The target was a transcriptional regulator from Cyanophyceae, possibly a single domain of it.

Target sequence: MTLTFNSDIYSQLLSQHQPRIIKTEEKNEKFLETVEELLSRSNLTPEEDALLELLVKLIEDFEDKHYQLNSSTPFARLMEARSLEQADLVEILGYSDEIVTKT

Starting antibody Fv, with heavy and light chains each numbered sequentially: VH: DVQLVESGGGLVQPGGSRKLSCSASGFNFRVFDMHWVRQAPEKGLEWVAYIKRTGSKKYYADTVKGRFTISRDDPKNTLFLQMTSLRSEDTAMYYCVRQFGLPPLSFLIFWGQGTTLTVSS VL: DIVMTQATSSVPVTPGESVSISCRSSKSLLVYKGHNLLYWFLQRPGQSPQLLIYRASTRASGVPDRFSGSGSGTAFTLTISRLEAEDVGVYYCMQSLQARLTFGAGTKLELK

Here is the predicted structure of the unmutated complex.
Amino acid sequence: MTLTFNSDIYSQLLSQHQPRIIKTEEKNEKFLETVEELLSRSNLTPEEDALLELLVKLIEDFEDKHYQLNSSTPFARLMEARSLEQADLVEILGYSDEIVTKT
Amino acid sequence: DVQLVESGGGLVQPGGSRKLSCSASGFNFRVFDMHWVRQAPEKGLEWVAYIKRTGSKKYYADTVKGRFTISRDDPKNTLFLQMTSLRSEDTAMYYCVRQFGLPPLSFLIFWGQGTTLTVSS
Amino acid sequence: DIVMTQATSSVPVTPGESVSISCRSSKSLLVYKGHNLLYWFLQRPGQSPQLLIYRASTRASGVPDRFSGSGSGTAFTLTISRLEAEDVGVYYCMQSLQARLTFGAGTKLELK
Repeated sequence: MTLTFNSDIYSQLLSQHQPRIIKTEEKNEKFLETVEELLSRSNLTPEEDALLELLVKLIEDFEDKHYQLNSSTPFARLMEARSLEQADLVEILGYSDEIVTKT
Repeated sequence: DVQLVESGGGLVQPGGSRKLSCSASGFNFRVFDMHWVRQAPEKGLEWVAYIKRTGSKKYYADTVKGRFTISRDDPKNTLFLQMTSLRSEDTAMYYCVRQFGLPPLSFLIFWGQGTTLTVSS
Repeated sequence: DIVMTQATSSVPVTPGESVSISCRSSKSLLVYKGHNLLYWFLQRPGQSPQLLIYRASTRASGVPDRFSGSGSGTAFTLTISRLEAEDVGVYYCMQSLQARLTFGAGTKLELK
């Protein structure tokens, strides 16, 4: 049995959660909380399922841009290697992340 | 309840082919990355393959590259591993593993029950 | 590729004692907000791996507080205080910094 997608219900979810491109850690954390709550449910309506998928995409985009996680492209692998060197330097020398993380 | 149930193992001759399945239930399958991980008898864990939640990225261990293909059918909540040119060293318990790719929710990792593949004459 | 090393393959244990298991990675697993992308699993005989610790130091739901994880960057430790007989099995560390997951070779705890 497939539930039919209801655009009015989806509009209410969008109004409630106001998903948008994430620009801040605070917003990212709020959307992560919403994702965790949705994933804790046994079943989702089609509208909740669409919201979940949208939020996961938005969070993934934010974290990829700001933390460079789980990448296997040659460029991203090079940046991961450099991140290890940065972390070791900060730990050994006591420099702040601000000094190490910029171009 | 979250469940991952693998199937399709059994006895296969070297050079043969086999398709493993992993049936998912109790969660929204399409927002998770998925892996196959295997364990040879009395050995450690070896990662085999990965597929991103969108299906847009697939990665393979060097030991299986060119012979194995990971795929997913999100409407059916099913992960697959198509194996060809099987060798005796492919003998193992095969697990499917769900992973949420965002660090704050990394506790959502979950292992299936496993299915045994035996490659022997 | 990220190599995960568990130098000790087996540790004989007695219930009630404290035990520590080491894991090292060839690359720092530290990412934003102090998160380390390091898991600890217990595999009991005949069972699938069970999550104990995620992000190096956070216990999974339902895991007793006698299990604790510590460490950061490239060196990690799982400590079991007041070990119980049910804690025997093989302990694996795993990194998830890359999609290509890698595991330590495992450390087996066995009753003396």

The structures and effects described here are a model's predictions and have not been verified by experiment.

## Round 1: heavy 100

Heavy Phe100→Pro was predicted to be damaging. In CDR-H3, the phenylalanine had rested against target Val35, Leu39 and Val56, whereas the proline variant could not be placed reliably. Proline probably covered less of this hydrophobic patch and constrained the loop.

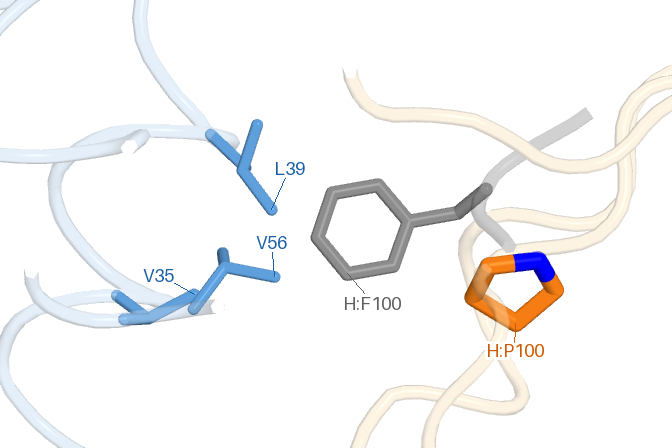
Heavy Phe100→Pro beside target Val35, Leu39 and Val56, with the old side chain in gray, the new in orange and target residues in blue. In every panel, a dashed line is a polar contact in that particular model; the discussion ignores those that don't recur across predictions.

## Round 2: heavy 30, 102 and 105

Heavy Arg30→Tyr + Leu102→Glu + Leu105→Ile was expected to reduce affinity. Heavy Arg30 had formed salt bridges with target Asp49 and Glu53, while the leucines met target Ile59, Leu32 and Glu36. No dependable pose emerged. Removing a positive charge and adding a negative one plausibly suited this acidic surface poorly.

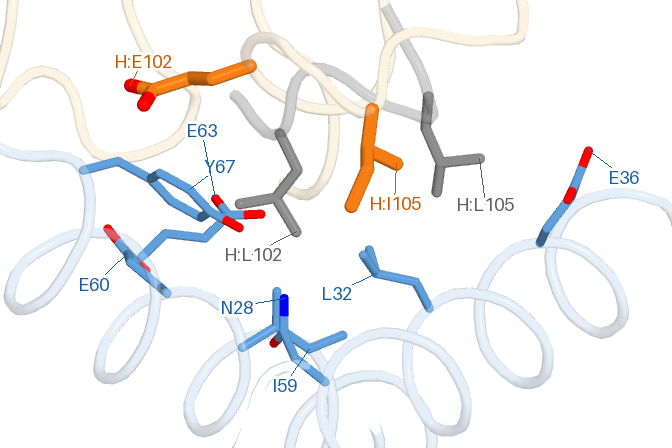
Heavy Leu102→Glu + Leu105→Ile near target Leu32, Glu36, Ile59 and Glu60.

## Round 3: light 100

Light Arg100→Tyr was predicted to be tolerated, and the parent sequence stayed. The pose shifted, but neither side chain at this CDR-L3 position held a lasting contact with the target.

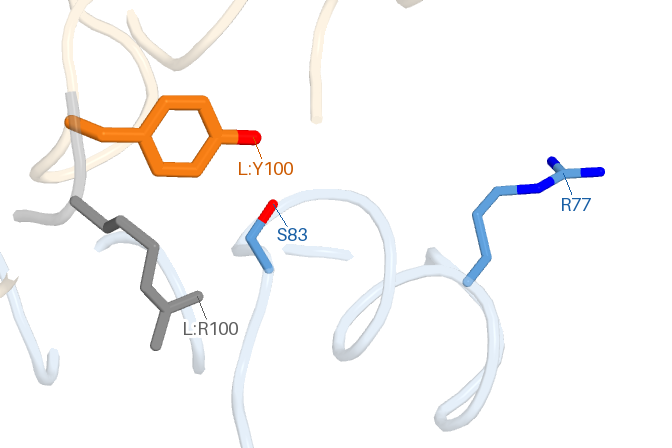
Light Arg100→Tyr with target Arg77 and Ser83.

## Round 4: heavy 107, light 37 and 100

Heavy Phe107→Trp + light Leu37→Thr + light Arg100→Gly left expected affinity about level and was not kept. Tryptophan preserved the packing against target Glu36 and added a hydrogen bond to it, while neither new light residue engaged the target. As the pose moved, heavy Phe100 lost target Val56 and heavy Pro103 traded target Leu69 for Tyr67, so gains and losses may have cancelled.

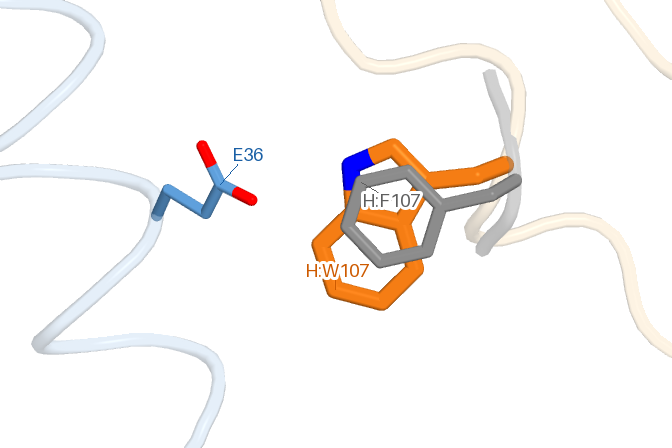
Heavy Phe107→Trp at target Glu36, with the old binder laid onto the new pose.

## Round 5: light 33, 37 and 97

By the model, light Lys33→His + Leu37→Thr + Leu97→Met was about as likely to bind as the parent sequence, which was retained. A salt bridge to target Glu29 gave way to histidine's hydrogen bond and packing with Glu25, perhaps a fair exchange. Methionine only grazed the target loop where light Leu97 had made a backbone hydrogen bond to Asn70, and threonine lost a faint contact with target Leu69.

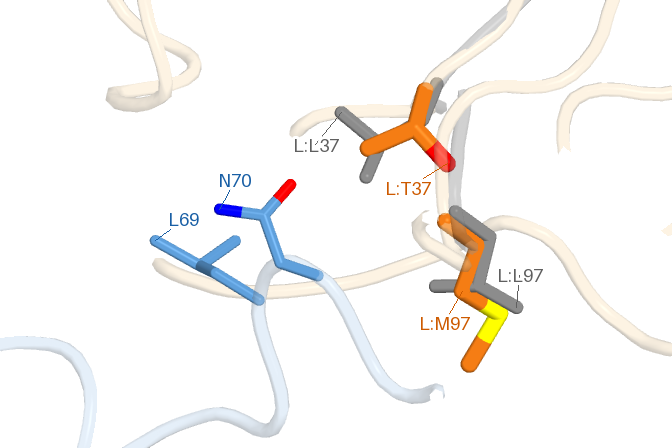
Light Leu97→Met + Leu37→Thr near target Leu69 and Asn70.

## Round 6: heavy 100

Heavy Phe100→Leu was expected to enhance affinity and became the parent sequence. Where the ring had met target Val35, Leu39 and Val56, leucine merely brushed Leu39, so its contacts did not explain the gain. The pose shifted, and a smaller, flexible hydrophobic side chain may have let the loop settle better.

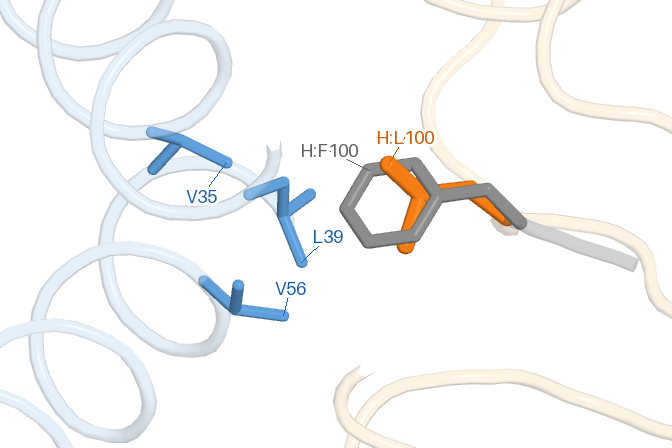
Heavy Phe100→Leu beside target Val35, Leu39 and Val56.

## Round 7: heavy 31, 100 and 104

Heavy Val31→Trp + Leu100→Ile + Pro104→Tyr made binding less likely, by the model. In CDR-H1, tryptophan kept valine's contacts with target Leu52 and Glu53, lost Val56, reached Leu39 and hydrogen-bonded to Asp49. Isoleucine pressed more firmly on target Leu39, and tyrosine met Leu32 as proline had. The antibody adopted a different pose, suggesting that the extra bulk did not fit the earlier arrangement.

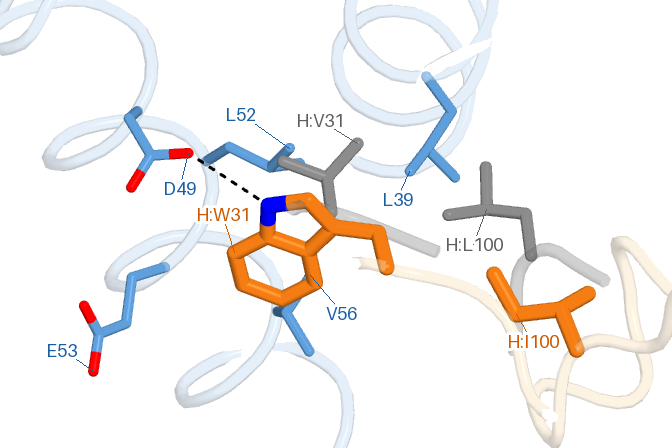
Heavy Val31→Trp + Leu100→Ile among target Leu39, Asp49, Leu52, Glu53 and Val56.

## Round 8: heavy 100 and 104, light 32

Heavy Leu100→Glu + heavy Pro104→Glu + light Tyr32→Ala was predicted to be severely damaging. The old residues had touched target Leu39, Leu32 and Tyr67, respectively, and the variant had no credible pose. It probably suffered from placing carboxylates by leucines on an acidic face, from losing an aromatic contact, or both.

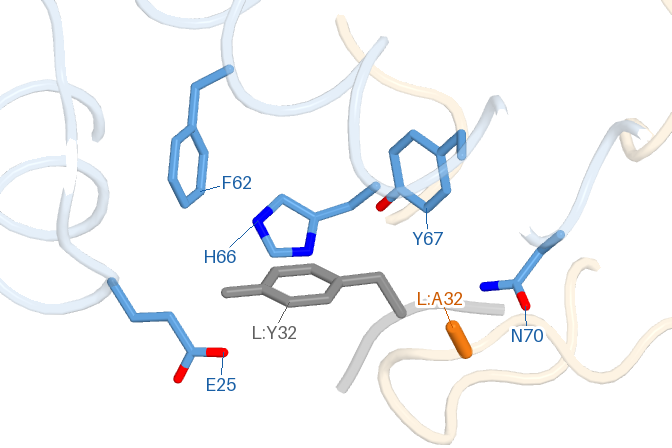
Light Tyr32→Ala near target His66 and Tyr67, with the variant laid onto the earlier pose.

## Round 9: heavy 30 and 52, light 100

Expected affinity fell with heavy Arg30→Lys + heavy Lys52→Ser + light Arg100→Gln. Lysine preserved the salt bridge to target Glu53, but serine gave up the one from CDR-H2 to Glu60. Glutamine removed a positive charge near target Arg82, and in the shifted pose light Lys33 paired with target Glu25. The lost Glu60 bridge may have outweighed these gains.

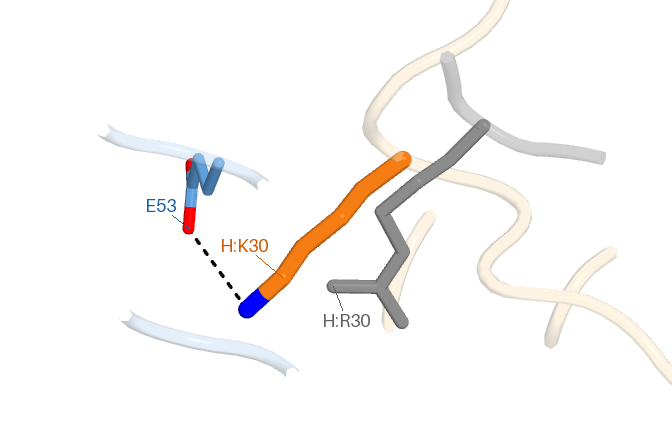
Heavy Arg30→Lys beside target Glu53.

## Round 10: heavy 32 and 100, light 31

Heavy Phe32→Ala + heavy Leu100→Tyr + light Val31→Asn was far less likely to bind, by the model, and its placement was uncertain. Light Val31 had made no stable contact, but both heavy residues had bordered target Leu39. Stripping one ring away and adding a polar-tipped one may have spoiled that hydrophobic contact.

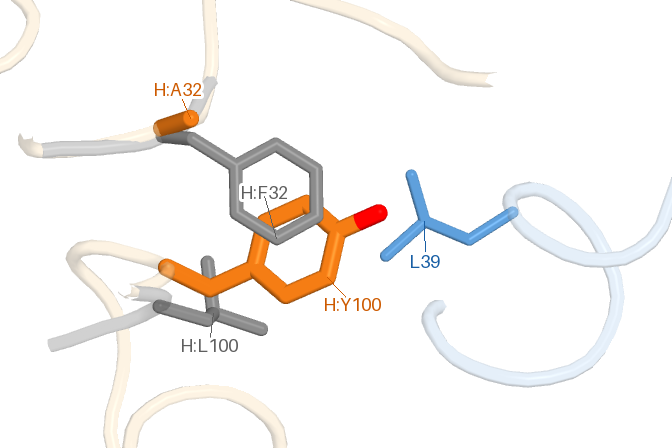
Heavy Leu100→Tyr + Phe32→Ala around target Leu39, with the variant laid onto the earlier pose.

## Round 11: heavy 30, 102 and 108

A large drop in affinity was expected from heavy Arg30→Tyr + Leu102→Asn + Leu108→Val. The original residues had supplied a salt bridge to target Glu53, packing against Ile59 and Glu60, and a marginal contact with Leu39. The model could not settle on a pose. As in round 2, heavy 30 lost its charge while heavy 102 turned polar, so their effects could not be separated.

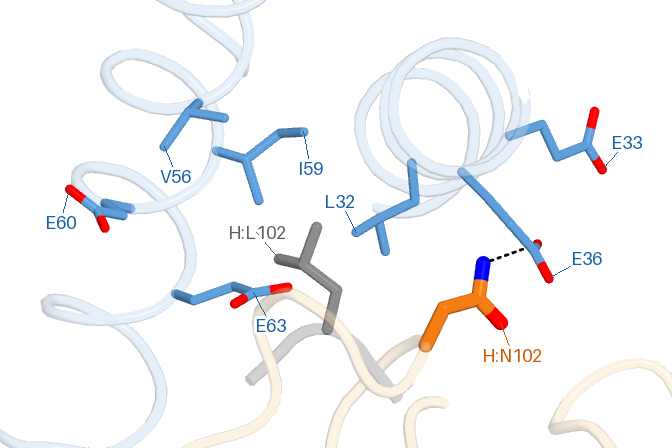
Heavy Leu102→Asn near target Val56, Ile59, Glu60 and Glu63.

## Round 12: heavy 105, light 31 and 97

Heavy Leu105→Phe + light Val31→Ile + light Leu97→Ile was predicted to be very damaging and yielded no trustworthy pose. The two light residues had contributed little contact, whereas heavy Leu105 had nestled against target Leu32, Val35 and Glu36. With isoleucine there also part of a setback in round 2, this site may prefer leucine's particular shape.

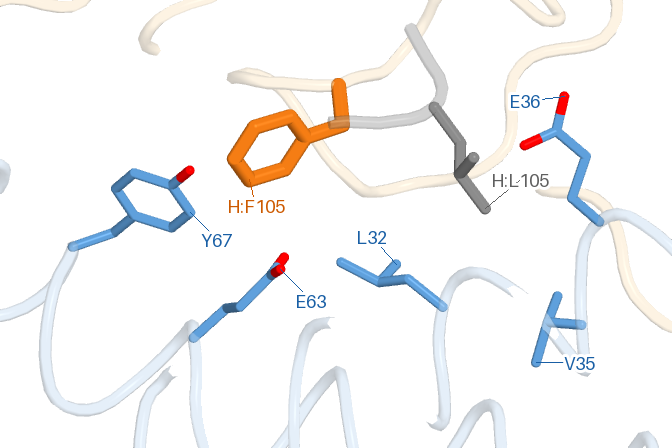
Heavy Leu105→Phe at target Leu32, Val35 and Glu36, with the variant laid onto the earlier pose.

## Round 13: heavy 108, light 32 and 97

The model rated heavy Leu108→Pro + light Tyr32→Phe + light Leu97→Lys less likely to bind. Phenylalanine still met target Tyr67, proline lost a slight contact with Leu39, and lysine skimmed Glu80 instead of Ser71. The pose shifted, bringing heavy Phe107 onto target Leu32 and Val35 and giving light Tyr54 a hydrogen bond to Glu36. However, heavy Asn28 lost target Asp49 and Leu52, and heavy Leu105 lost Glu36, which may have cost more.

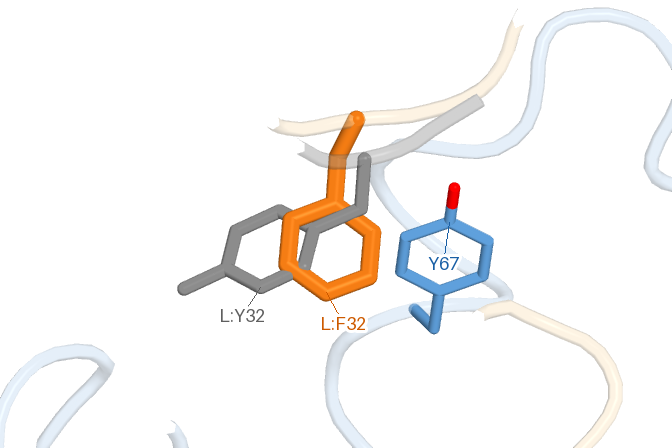
Light Tyr32→Phe at target Tyr67, with the old binder laid onto the new pose.

## Round 14: heavy 100

Heavy Leu100→Tyr alone was expected to reduce affinity sharply. Leucine had sat at the edge of target Leu39, and tyrosine left the pose unresolved. Since phenylalanine had been accommodated here, the hydroxyl was a likely problem, adding length and polarity at a hydrophobic patch. This edit could have sufficed to explain round 10.

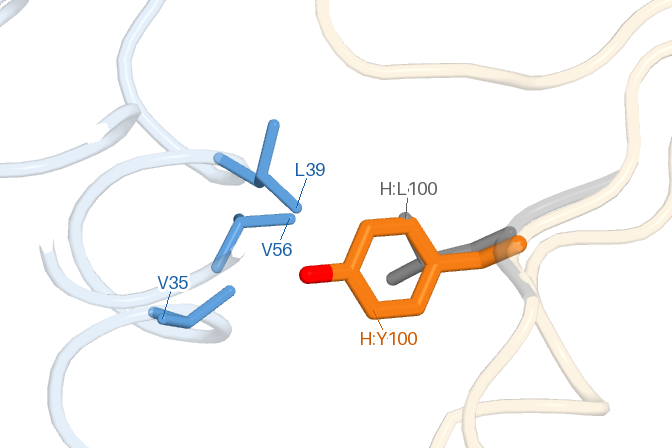
Heavy Leu100→Tyr near target Val35, Leu39 and Val56, with the variant laid onto the earlier pose.

## Round 15: heavy 56 and 58, light 31

Heavy Ser56→Asn + heavy Lys58→Ile + light Val31→His was predicted to be strongly advantageous, and all three edits entered the parent sequence. Neither CDR-H2 position contacted the target consistently, before or after. In CDR-L1, histidine reached target Tyr67 as valine had not, plausibly adding a ring-to-ring contact.

The pose also shifted. Heavy Asn28 gained a hydrogen bond to target Glu53, and heavy Leu100 and Leu102 settled against target Leu39 and Val56, respectively, while heavy Phe107 left Glu36. No single edit could be credited.

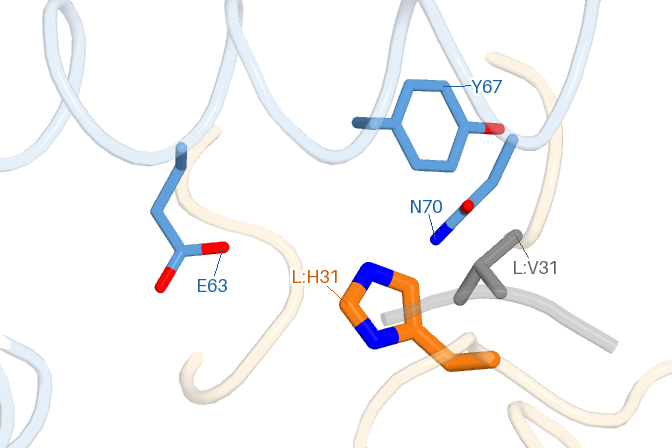
Light Val31→His near target Glu63, Tyr67 and Asn70.

## Round 16: heavy 103, 104 and 108

Heavy Pro103→Val + Pro104→Arg + Leu108→Tyr was expected to enhance affinity and was carried forward. Unlike the proline before it, valine engaged the target, lying against Glu63 and Tyr67. Arginine kept its predecessor's contact with target Leu32, added Tyr67 and formed a salt bridge with Glu29. Both made backbone hydrogen bonds to target Glu63, probably using the amide hydrogen that proline lacks.

Tyrosine turned a glancing contact with target Leu39 into real packing, and both leaned on and hydrogen-bonded to Glu36. Elsewhere, heavy Leu102 gained target Glu63 and light Tyr32 gained Leu69, while heavy Leu100 lost Leu39. The benefit belonged to the three edits as a set.

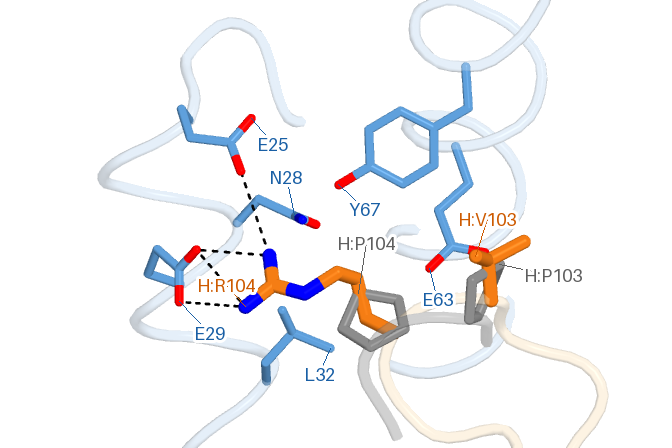
Heavy Pro104→Arg + Pro103→Val among target Glu29, Leu32, Glu63 and Tyr67.

## What the predictions favored

The best design combined the edits from rounds 6, 15 and 16. It had a confidently modelled interface and was predicted to be far more likely to bind than the start.

Final sequence: VH: DVQLVESGGGLVQPGGSRKLSCSASGFNFRVFDMHWVRQAPEKGLEWVAYIKRTGNKIYYADTVKGRFTISRDDPKNTLFLQMTSLRSEDTAMYYCVRQLGLVRLSFYIFWGQGTTLTVSS VL: DIVMTQATSSVPVTPGESVSISCRSSKSLLHYKGHNLLYWFLQRPGQSPQLLIYRASTRASGVPDRFSGSGSGTAFTLTISRLEAEDVGVYYCMQSLQARLTFGAGTKLELK

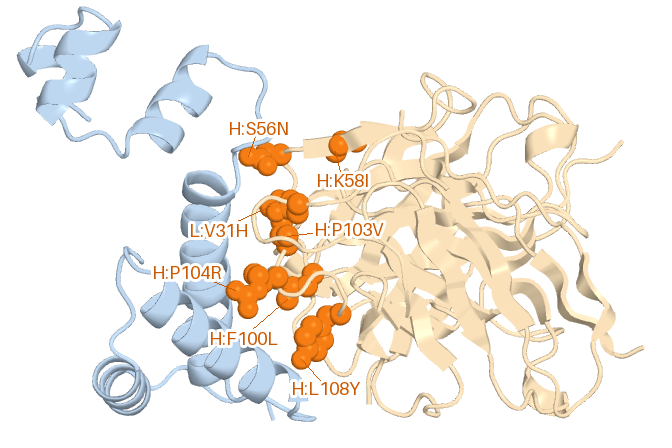
The whole final complex, with the target in pale blue, the binder in pale orange and side chains that differ from the start as orange spheres.

The predictions favored hydrophobic cover for the target's helices: heavy Val31 on target Leu52 and Val56, heavy Leu102 on Val56 and Ile59, heavy Leu105 on Leu32 and Val35, and heavy Phe32 and Tyr108 on Leu39. Target Tyr67 was surrounded by the rings of light His31 and Tyr32, along with light Lys33 and heavy Val103 and Arg104.

The target's acidic residues suited positive charges and hydrogen-bond donors. Heavy Lys52 and Arg53 paired with target Glu60, and heavy Arg104 with Glu29. Heavy Asn28 served target Asp49 and Glu53, heavy Tyr108 served Glu36, and the backbone at heavy 103 and 104 served Glu63.

At heavy 100, the model preferred leucine to phenylalanine and disfavored proline and especially tyrosine. Evidence from combined edits also argued against acidic residues in CDR-H3, polar ones at heavy 102, replacing heavy Leu105, and removing the positive charge at heavy 30 or 52.